Researcher: The target is the ribosomal silencing factor RsfS from Eubacteriales: MTSLELAKEAAKILDSKKGIDIQAIGVREVTTLADYFVIAAGGSGTQVKALADEVEFQFKQLGISPNHIEGHRSNTWILLDYGNVVVHVFLKETRDFYDLERLWQDGEQIDLSSVLE

The starting binder is this nanobody: EVQLVESGGGVVQPGGSLRLSCAASGSLSSLPLLYWYRQAAGIERELIATINRDRSASYVDSVKGRFTISRDNSENTMYLQMNSLRAEDTGLYYCAAAKSLISLEPSYWGQGTLVTVSS

Backbone model:
Amino acid sequence: MTSLELAKEAAKILDSKKGIDIQAIGVREVTTLADYFVIAAGGSGTQVKALADEVEFQFKQLGISPNHIEGHRSNTWILLDYGNVVVHVFLKETRDFYDLERLWQDGEQIDLSSVLE
Amino acid sequence: EVQLVESGGGVVQPGGSLRLSCAASGSLSSLPLLYWYRQAAGIERELIATINRDRSASYVDSVKGRFTISRDNSENTMYLQMNSLRAEDTGLYYCAAAKSLISLEPSYWGQGTLVTVSS
Repeated sequence: MTSLELAKEAAKILDSKKGIDIQAIGVREVTTLADYFVIAAGGSGTQVKALADEVEFQFKQLGISPNHIEGHRSNTWILLDYGNVVVHVFLKETRDFYDLERLWQDGEQIDLSSVLE
Repeated sequence: EVQLVESGGGVVQPGGSLRLSCAASGSLSSLPLLYWYRQAAGIERELIATINRDRSASYVDSVKGRFTISRDNSENTMYLQMNSLRAEDTGLYYCAAAKSLISLEPSYWGQGTLVTVSS
């Protein structure tokens, strides 16, 4: 499975659990440490955790485990590091604070129309 | 490895101003996200401001309109201009930086500079 295919699979999973404002960004122009970021928001800390848990669960069924997981104790932000693909799930307020689209503006927006409903 | 050193802390009266500096030992321009945190006595360290590579900044509500974060890549220094200081701004101020945009957790921390706001 290519990194792009994995990023699209993460986006599909996040969409299936009603993730908000799901995006994928090619980040080779932003950093040398990853190829894609996949970003979603949740409306509550509970939803943020549920979104991240579902990605981890589904990827485990594919034989894919994260290198590490990071996050705040309040579930305002969770990071799943799959190497070339990094999944970020934010509480909406936290996403707004960091202005993530501007923070990663040098990245390439990936067309997700084929995988999102 | 990047080392960060804060300076500019001190004692100031309410309503006063201070400018904190954060000097980097490595290239500041290679650090995609920079932070100021503060820690009041008995409270966990809190993020108060961020600035990215394009100099876009974000602030928590308690400092918005009073504090300004900036970075000067040619001087290899980040600044925090603090105006209209209040007693509740008293604390240890840390600069910090992310190594990359993979994680938003700081990888590098300064030692802190003390700001005391009292009459």

Where do they meet?

Modeller: All structures and binding outcomes here are computed, not measured. Numbering is sequential along each chain, with no antibody scheme.

The binder's CDR2 and nearby framework sit against the target's helical stretch around Phe97, Tyr98 and Arg102. CDR3 reaches the target's Leu103 and Trp104, the loop residue Leu33, and strands carrying Phe37, Glu70, Trp77 and Phe90. Each edit is made to the binder, on the running best.

Researcher: Would ordering Ser56 to Gln give me a better binder?

Modeller: No, a worse one is predicted. This CDR2 serine hydrogen-bonds to target Arg102 and rests against it. Glutamine may be too long for that arrangement, though the variant has no reliable pose to check.

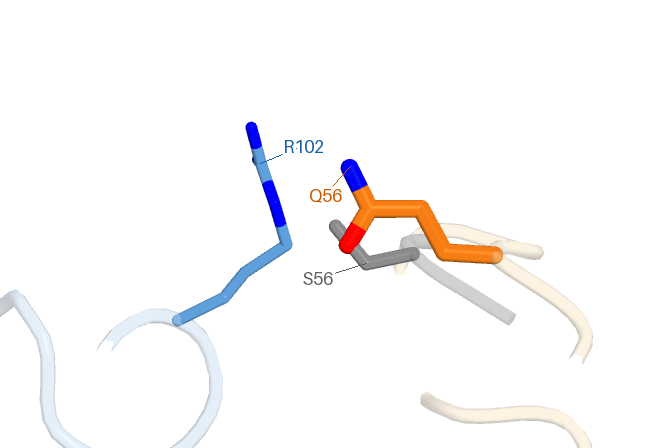
Ser56 to Gln beside target Arg102, with the old side chain gray, the new one orange and the target's residues blue. Throughout, dashed lines are the polar contacts of just the one model drawn; some don't hold up in repeat predictions, and the text doesn't count them.

Researcher: How does Glu105 to Leu change affinity?

Modeller: It is predicted to lower it. Glu105, in CDR3, lies against target Trp77. Leucine's placement is uncertain, so the contacts don't explain the decline.

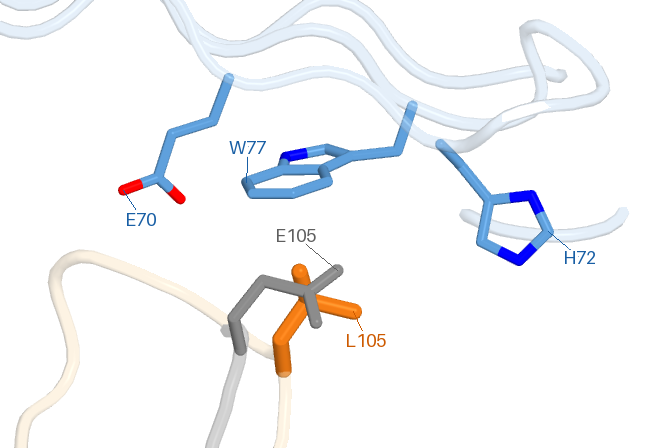
Glu105 to Leu, with target Glu70, His72 and Trp77.

Researcher: Is binding lost with Ser103 to Arg?

Modeller: Yes, predicted binding declines. This CDR3 serine hydrogen-bonds to target Glu70. Arginine could pair with that acid in principle, but no dependable pose emerges; it may be too bulky.

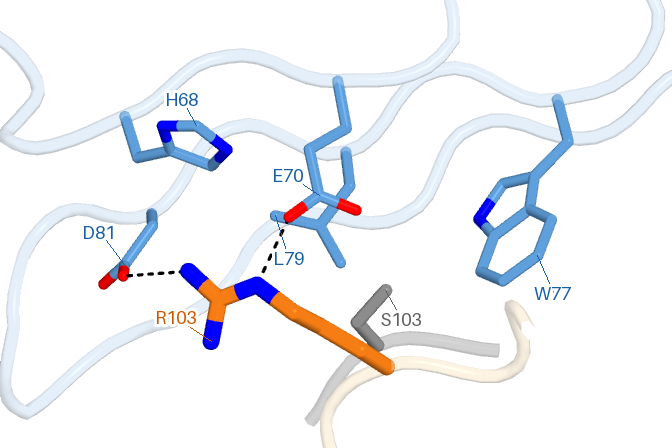
Ser103 to Arg, with target Glu70, Trp77 and Leu79.

Researcher: Does Ser100 to Met improve binding?

Modeller: No, modelled binding gets worse. Ser100, in CDR3, only grazes target Leu33. The methionine variant cannot be placed with confidence, leaving the cause open.

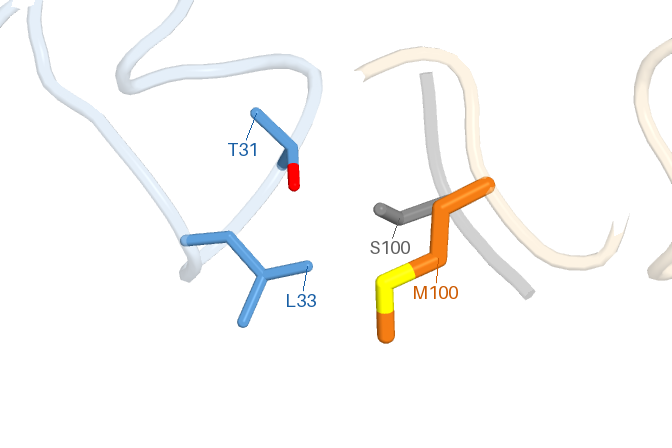
Ser100 to Met, with target Thr31 and Leu33.

Researcher: Predict the consequence of Leu104 to Met for target engagement.

Modeller: Weaker engagement is expected. This CDR3 leucine nestles among target Trp77, Phe90 and Tyr98. Its branched shape may suit those rings better than flexible methionine, whose position is unresolved.

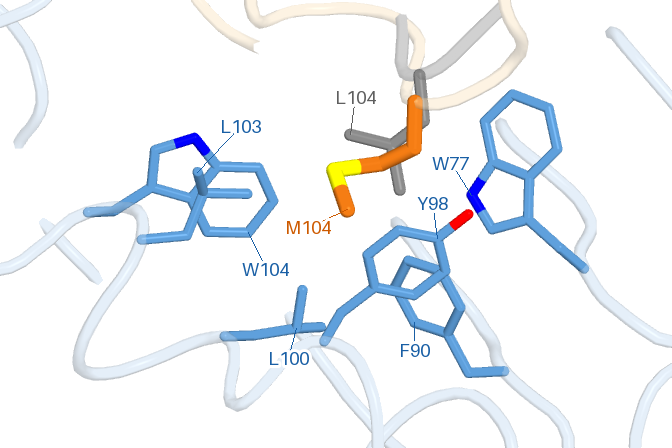
Leu104 to Met, with target Trp77, Phe90 and Tyr98.

Researcher: Would ordering Leu101 to Gly give me a better binder?

Modeller: Yes, a better one is predicted, and it becomes the running best. The CDR3 leucine lies against target Leu103 and Trp104, whereas glycine hydrogen-bonds to Trp104 through its backbone. Binder Arg53 also gains a hydrogen bond to the backbone of target Leu103. Removing the side chain may let the loop settle closer.

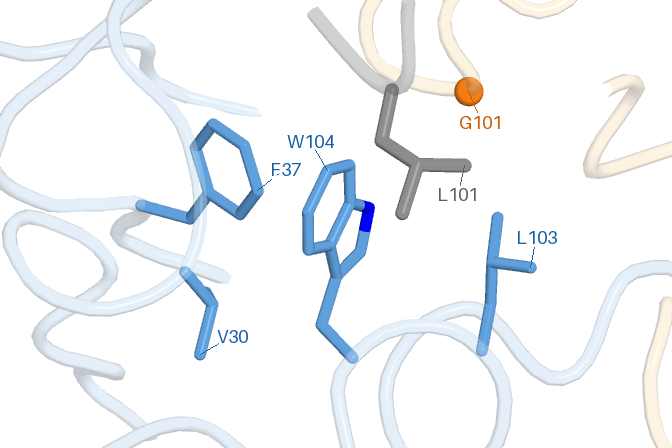
Leu101 to Gly, with target Leu103 and Trp104.

Researcher: How does Ile102 to Thr change affinity?

Modeller: Predicted affinity falls sharply. This CDR3 isoleucine contacts target Leu33, Phe37 and Val86, while its backbone hydrogen-bonds to target His88. The variant's pose is uncertain, but smaller, polar threonine probably fills that hydrophobic patch poorly.

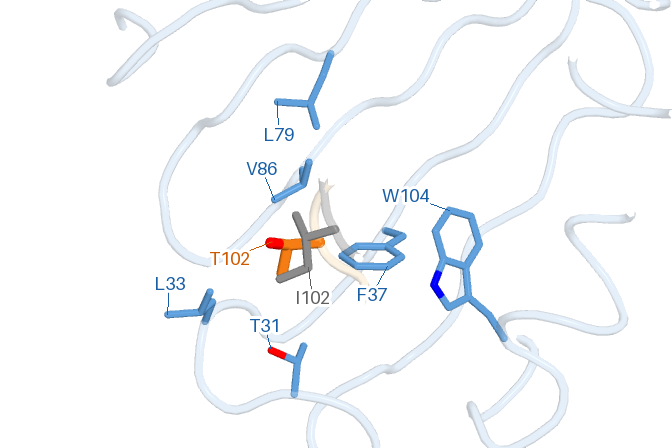
Ile102 to Thr, with target Leu33, Phe37 and Val86.

Researcher: Is binding lost with Leu104 to Pro?

Modeller: Yes, computed binding declines steeply, with no trustworthy pose. Proline probably cannot match leucine's reach toward target Trp77, Phe90 and Tyr98, and its ring may distort the CDR3 backbone.

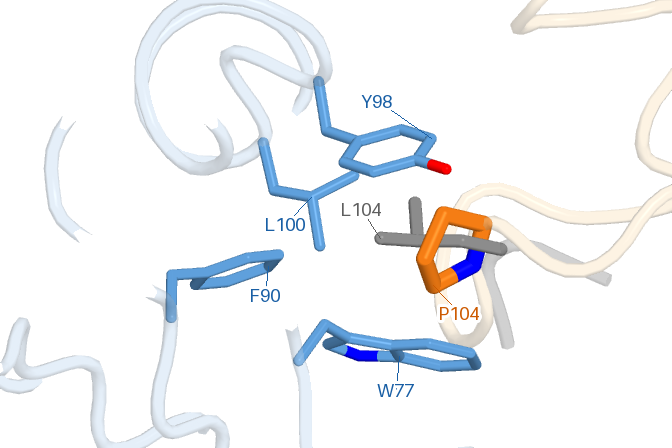
Leu104 to Pro, with target Trp77, Phe90 and Tyr98.

Researcher: Does Asp54 to Tyr improve binding?

Modeller: No, predicted binding is far worse. This CDR2 aspartate forms a salt bridge with target Arg102 and a hydrogen bond to Gln105. Tyrosine instead lies against target Gln105 and Asp106, hydrogen-bonding to the latter. Binder Ser56 also loses its hold on Arg102. Although binder Leu33 gains contact with target Tyr98, binder Glu105 ends up near the like-charged target Glu70. Releasing the arginine is plausibly the main cost.

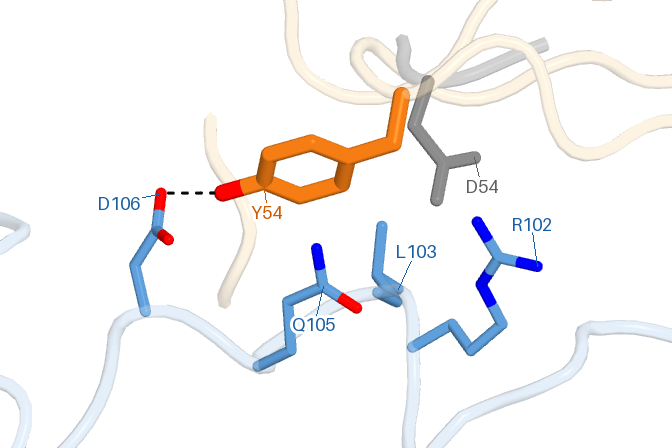
Asp54 to Tyr, with target Arg102, Gln105 and Asp106.

Researcher: Predict the consequence of Glu105 to Ile for target engagement.

Modeller: Stronger engagement is expected, and Ile105 joins Gly101 in the running best. Isoleucine keeps the contact with target Trp77 and adds packing against Glu70. Removing a negative charge near that acid may help, but leucine also removes it and fares worse. Side-chain shape may matter, or the presence of Gly101, which the leucine variant lacks.

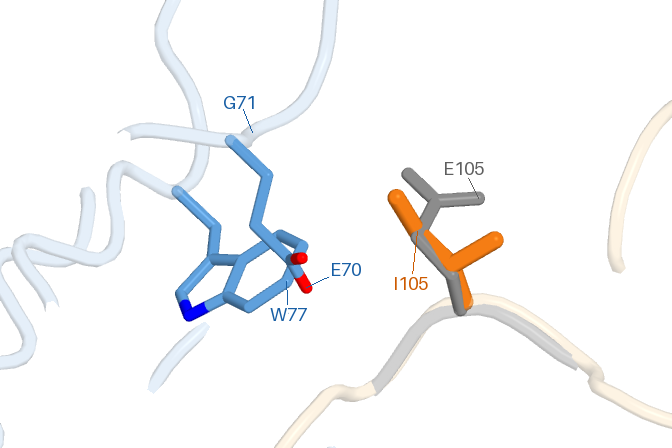
Glu105 to Ile, with target Glu70, Gly71 and Trp77.

Researcher: Would ordering Ser56 to Gly give me a better binder?

Modeller: No, a far worse one is predicted. Serine's hydrogen bond and packing with target Arg102 dwindle to a glancing touch, and binder Asp54 loses its salt bridge too. Serine may therefore hold the arginine in place for the aspartate.

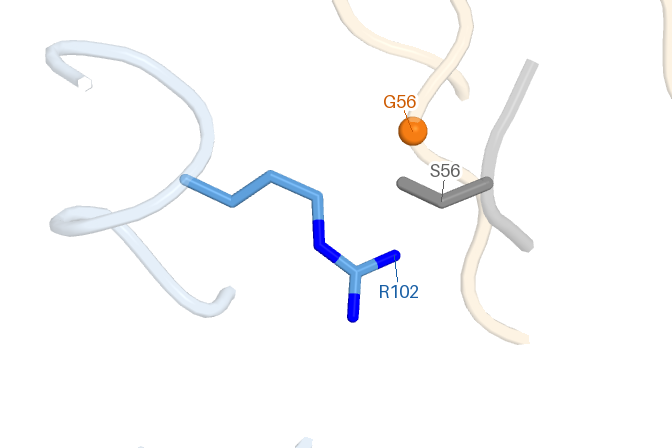
Ser56 to Gly, with target Arg102.

Researcher: How does Ser58 to Val change affinity?

Modeller: It is predicted to lower it greatly. This CDR2 serine touches target Phe97 and hydrogen-bonds to its backbone. Valine lacks the hydroxyl and adds a branch; either could matter, but its placement is unreliable.

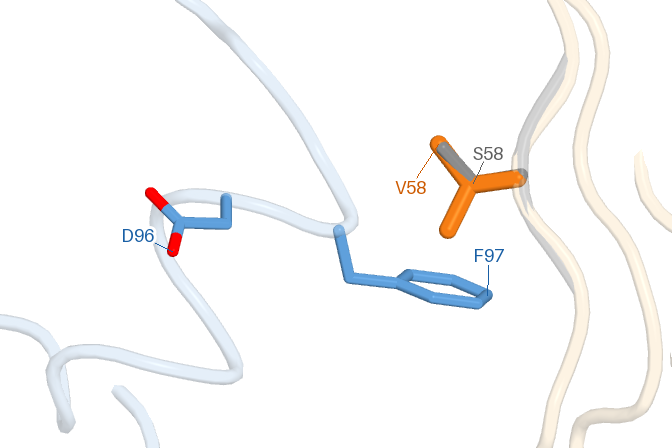
Ser58 to Val laid onto the earlier design's pose, with target Asp96 and Phe97.

Researcher: Is binding lost with Ser58 to Thr?

Modeller: Yes, modelled binding declines sharply. Threonine keeps both the packing and the backbone hydrogen bond with target Phe97, so the contacts don't explain this. A hydroxyl alone is apparently not enough.

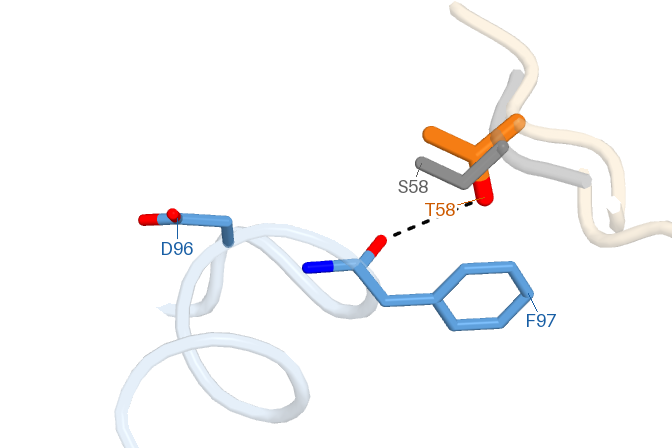
Ser58 to Thr, with target Asp96 and Phe97.

Researcher: Does Gly101 to Leu improve binding?

Modeller: No, predicted binding is much worse. Restoring leucine, now alongside binder Ile105, leaves the pose in doubt. This supports the idea that glycine lets the backbone approach target Trp104 for its hydrogen bond.

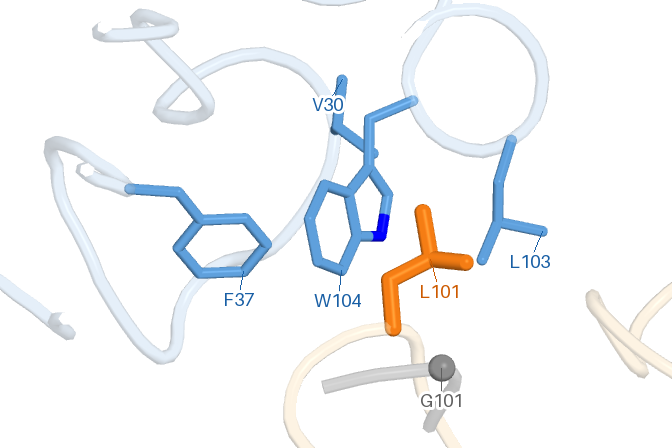
Gly101 to Leu, with target Leu103 and Trp104.

Researcher: Predict the consequence of Ser58 to Arg for target engagement.

Modeller: Weaker engagement is expected. Arginine still touches target Phe97 and adds a salt bridge with Asp99, but the hydrogen bond moves from the backbone of Phe97 to that of Asp96. Taken with valine and threonine, this suggests that serine's small size matters.

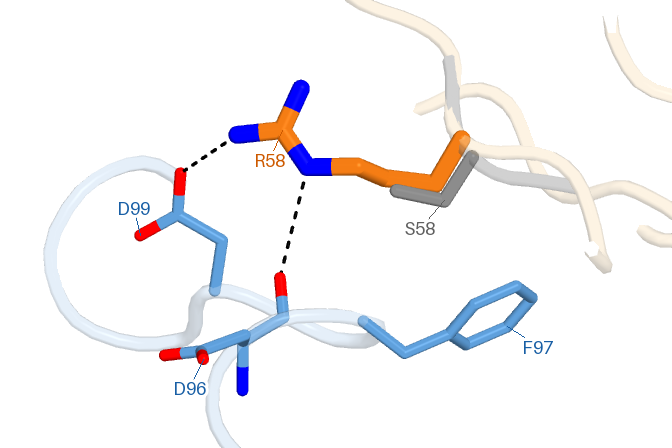
Ser58 to Arg, with target Asp96, Phe97 and Asp99.

Researcher: Would ordering Ser103 to Ala give me a better binder?

Modeller: No, a much worse one is predicted, with no settled pose. Alanine lacks the hydroxyl that bonds to target Glu70. Since arginine also fares worse, the position seems to need a small hydrogen-bond donor.

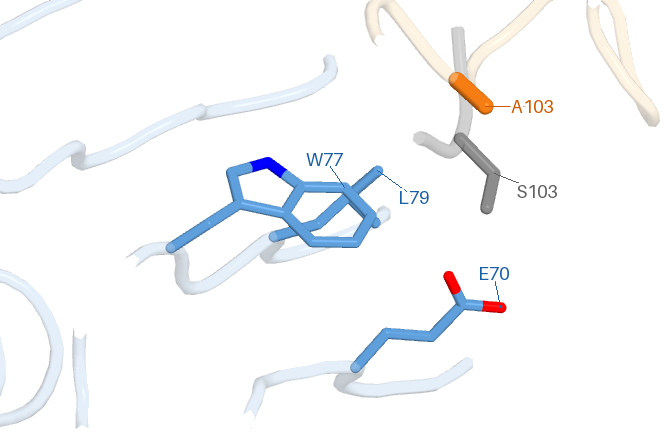
Ser103 to Ala, with target Glu70, Trp77 and Leu79.

Researcher: How does Asn52 to Lys change affinity?

Modeller: It is predicted to raise it, and Lys52 enters the running best. The CDR2 asparagine only brushes target Arg102 and Leu103. Lysine lies against both and against Asp99, and hydrogen-bonds to the backbone of target Tyr98. Binder Arg53 loses its hydrogen bond and packing with Leu103, but lysine's longer reach apparently outweighs that.

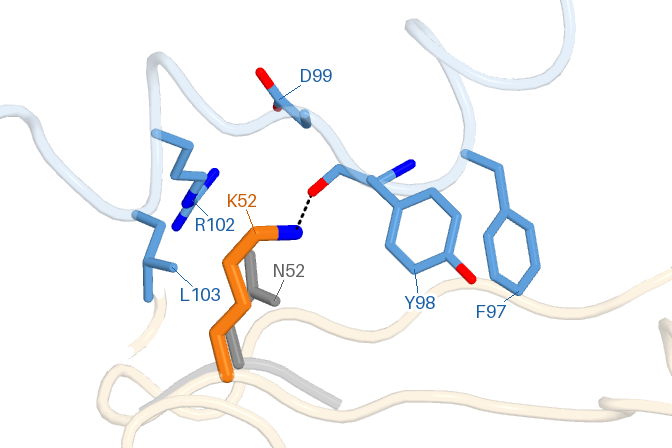
Asn52 to Lys, with target Tyr98, Asp99, Arg102 and Leu103.

Researcher: Is binding lost with Lys52 to Arg?

Modeller: No, predicted binding is about the same, so lysine stays. Arginine hydrogen-bonds to the backbones of target Phe97 and Tyr98 and still touches Leu103, but gives up packing against Asp99 and Arg102. Binder Pro32 also loses contact with target Leu103. The gains and losses may cancel.

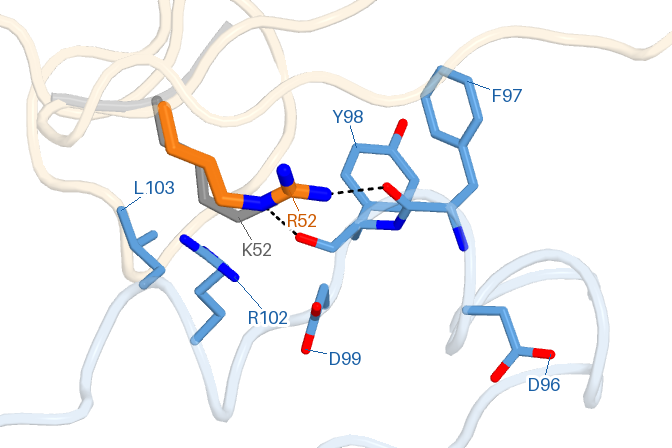
Lys52 to Arg, with target Phe97, Tyr98 and Leu103.

Researcher: Which design is best overall?

Modeller: The one carrying Asn52 to Lys, Leu101 to Gly and Glu105 to Ile. It has a confidently modelled interface and is predicted to bind far better than the start: EVQLVESGGGVVQPGGSLRLSCAASGSLSSLPLLYWYRQAAGIERELIATIKRDRSASYVDSVKGRFTISRDNSENTMYLQMNSLRAEDTGLYYCAAAKSGISLIPSYWGQGTLVTVSS

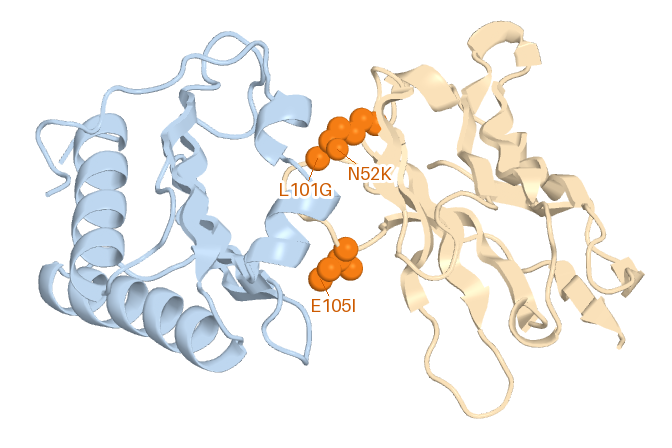
The final complex, with the target pale blue, the binder pale orange and side chains that differ from the start as orange spheres.

Researcher: What does this target want from a binder?

Modeller: In CDR3, the predictions favor branched hydrophobic side chains: Ile102 against target Leu33, Phe37 and Val86; Leu104 among target Trp77, Phe90 and Tyr98; and Ile105 against target Glu70 and Trp77. They also favor Gly101, whose backbone reaches target Trp104, and Ser103, which bonds to target Glu70.

In CDR2, they favor a long, positive side chain at 52, Asp54 and Ser56 together at target Arg102, and the small Ser58 against target Phe97.

They argue against restoring leucine at binder position 101, putting threonine at 102 or proline at 104, and trading the short polar contacts for bulkier groups or none. Even conservative edits, such as Ser58 to Thr and Leu104 to Met, are predicted to cost binding.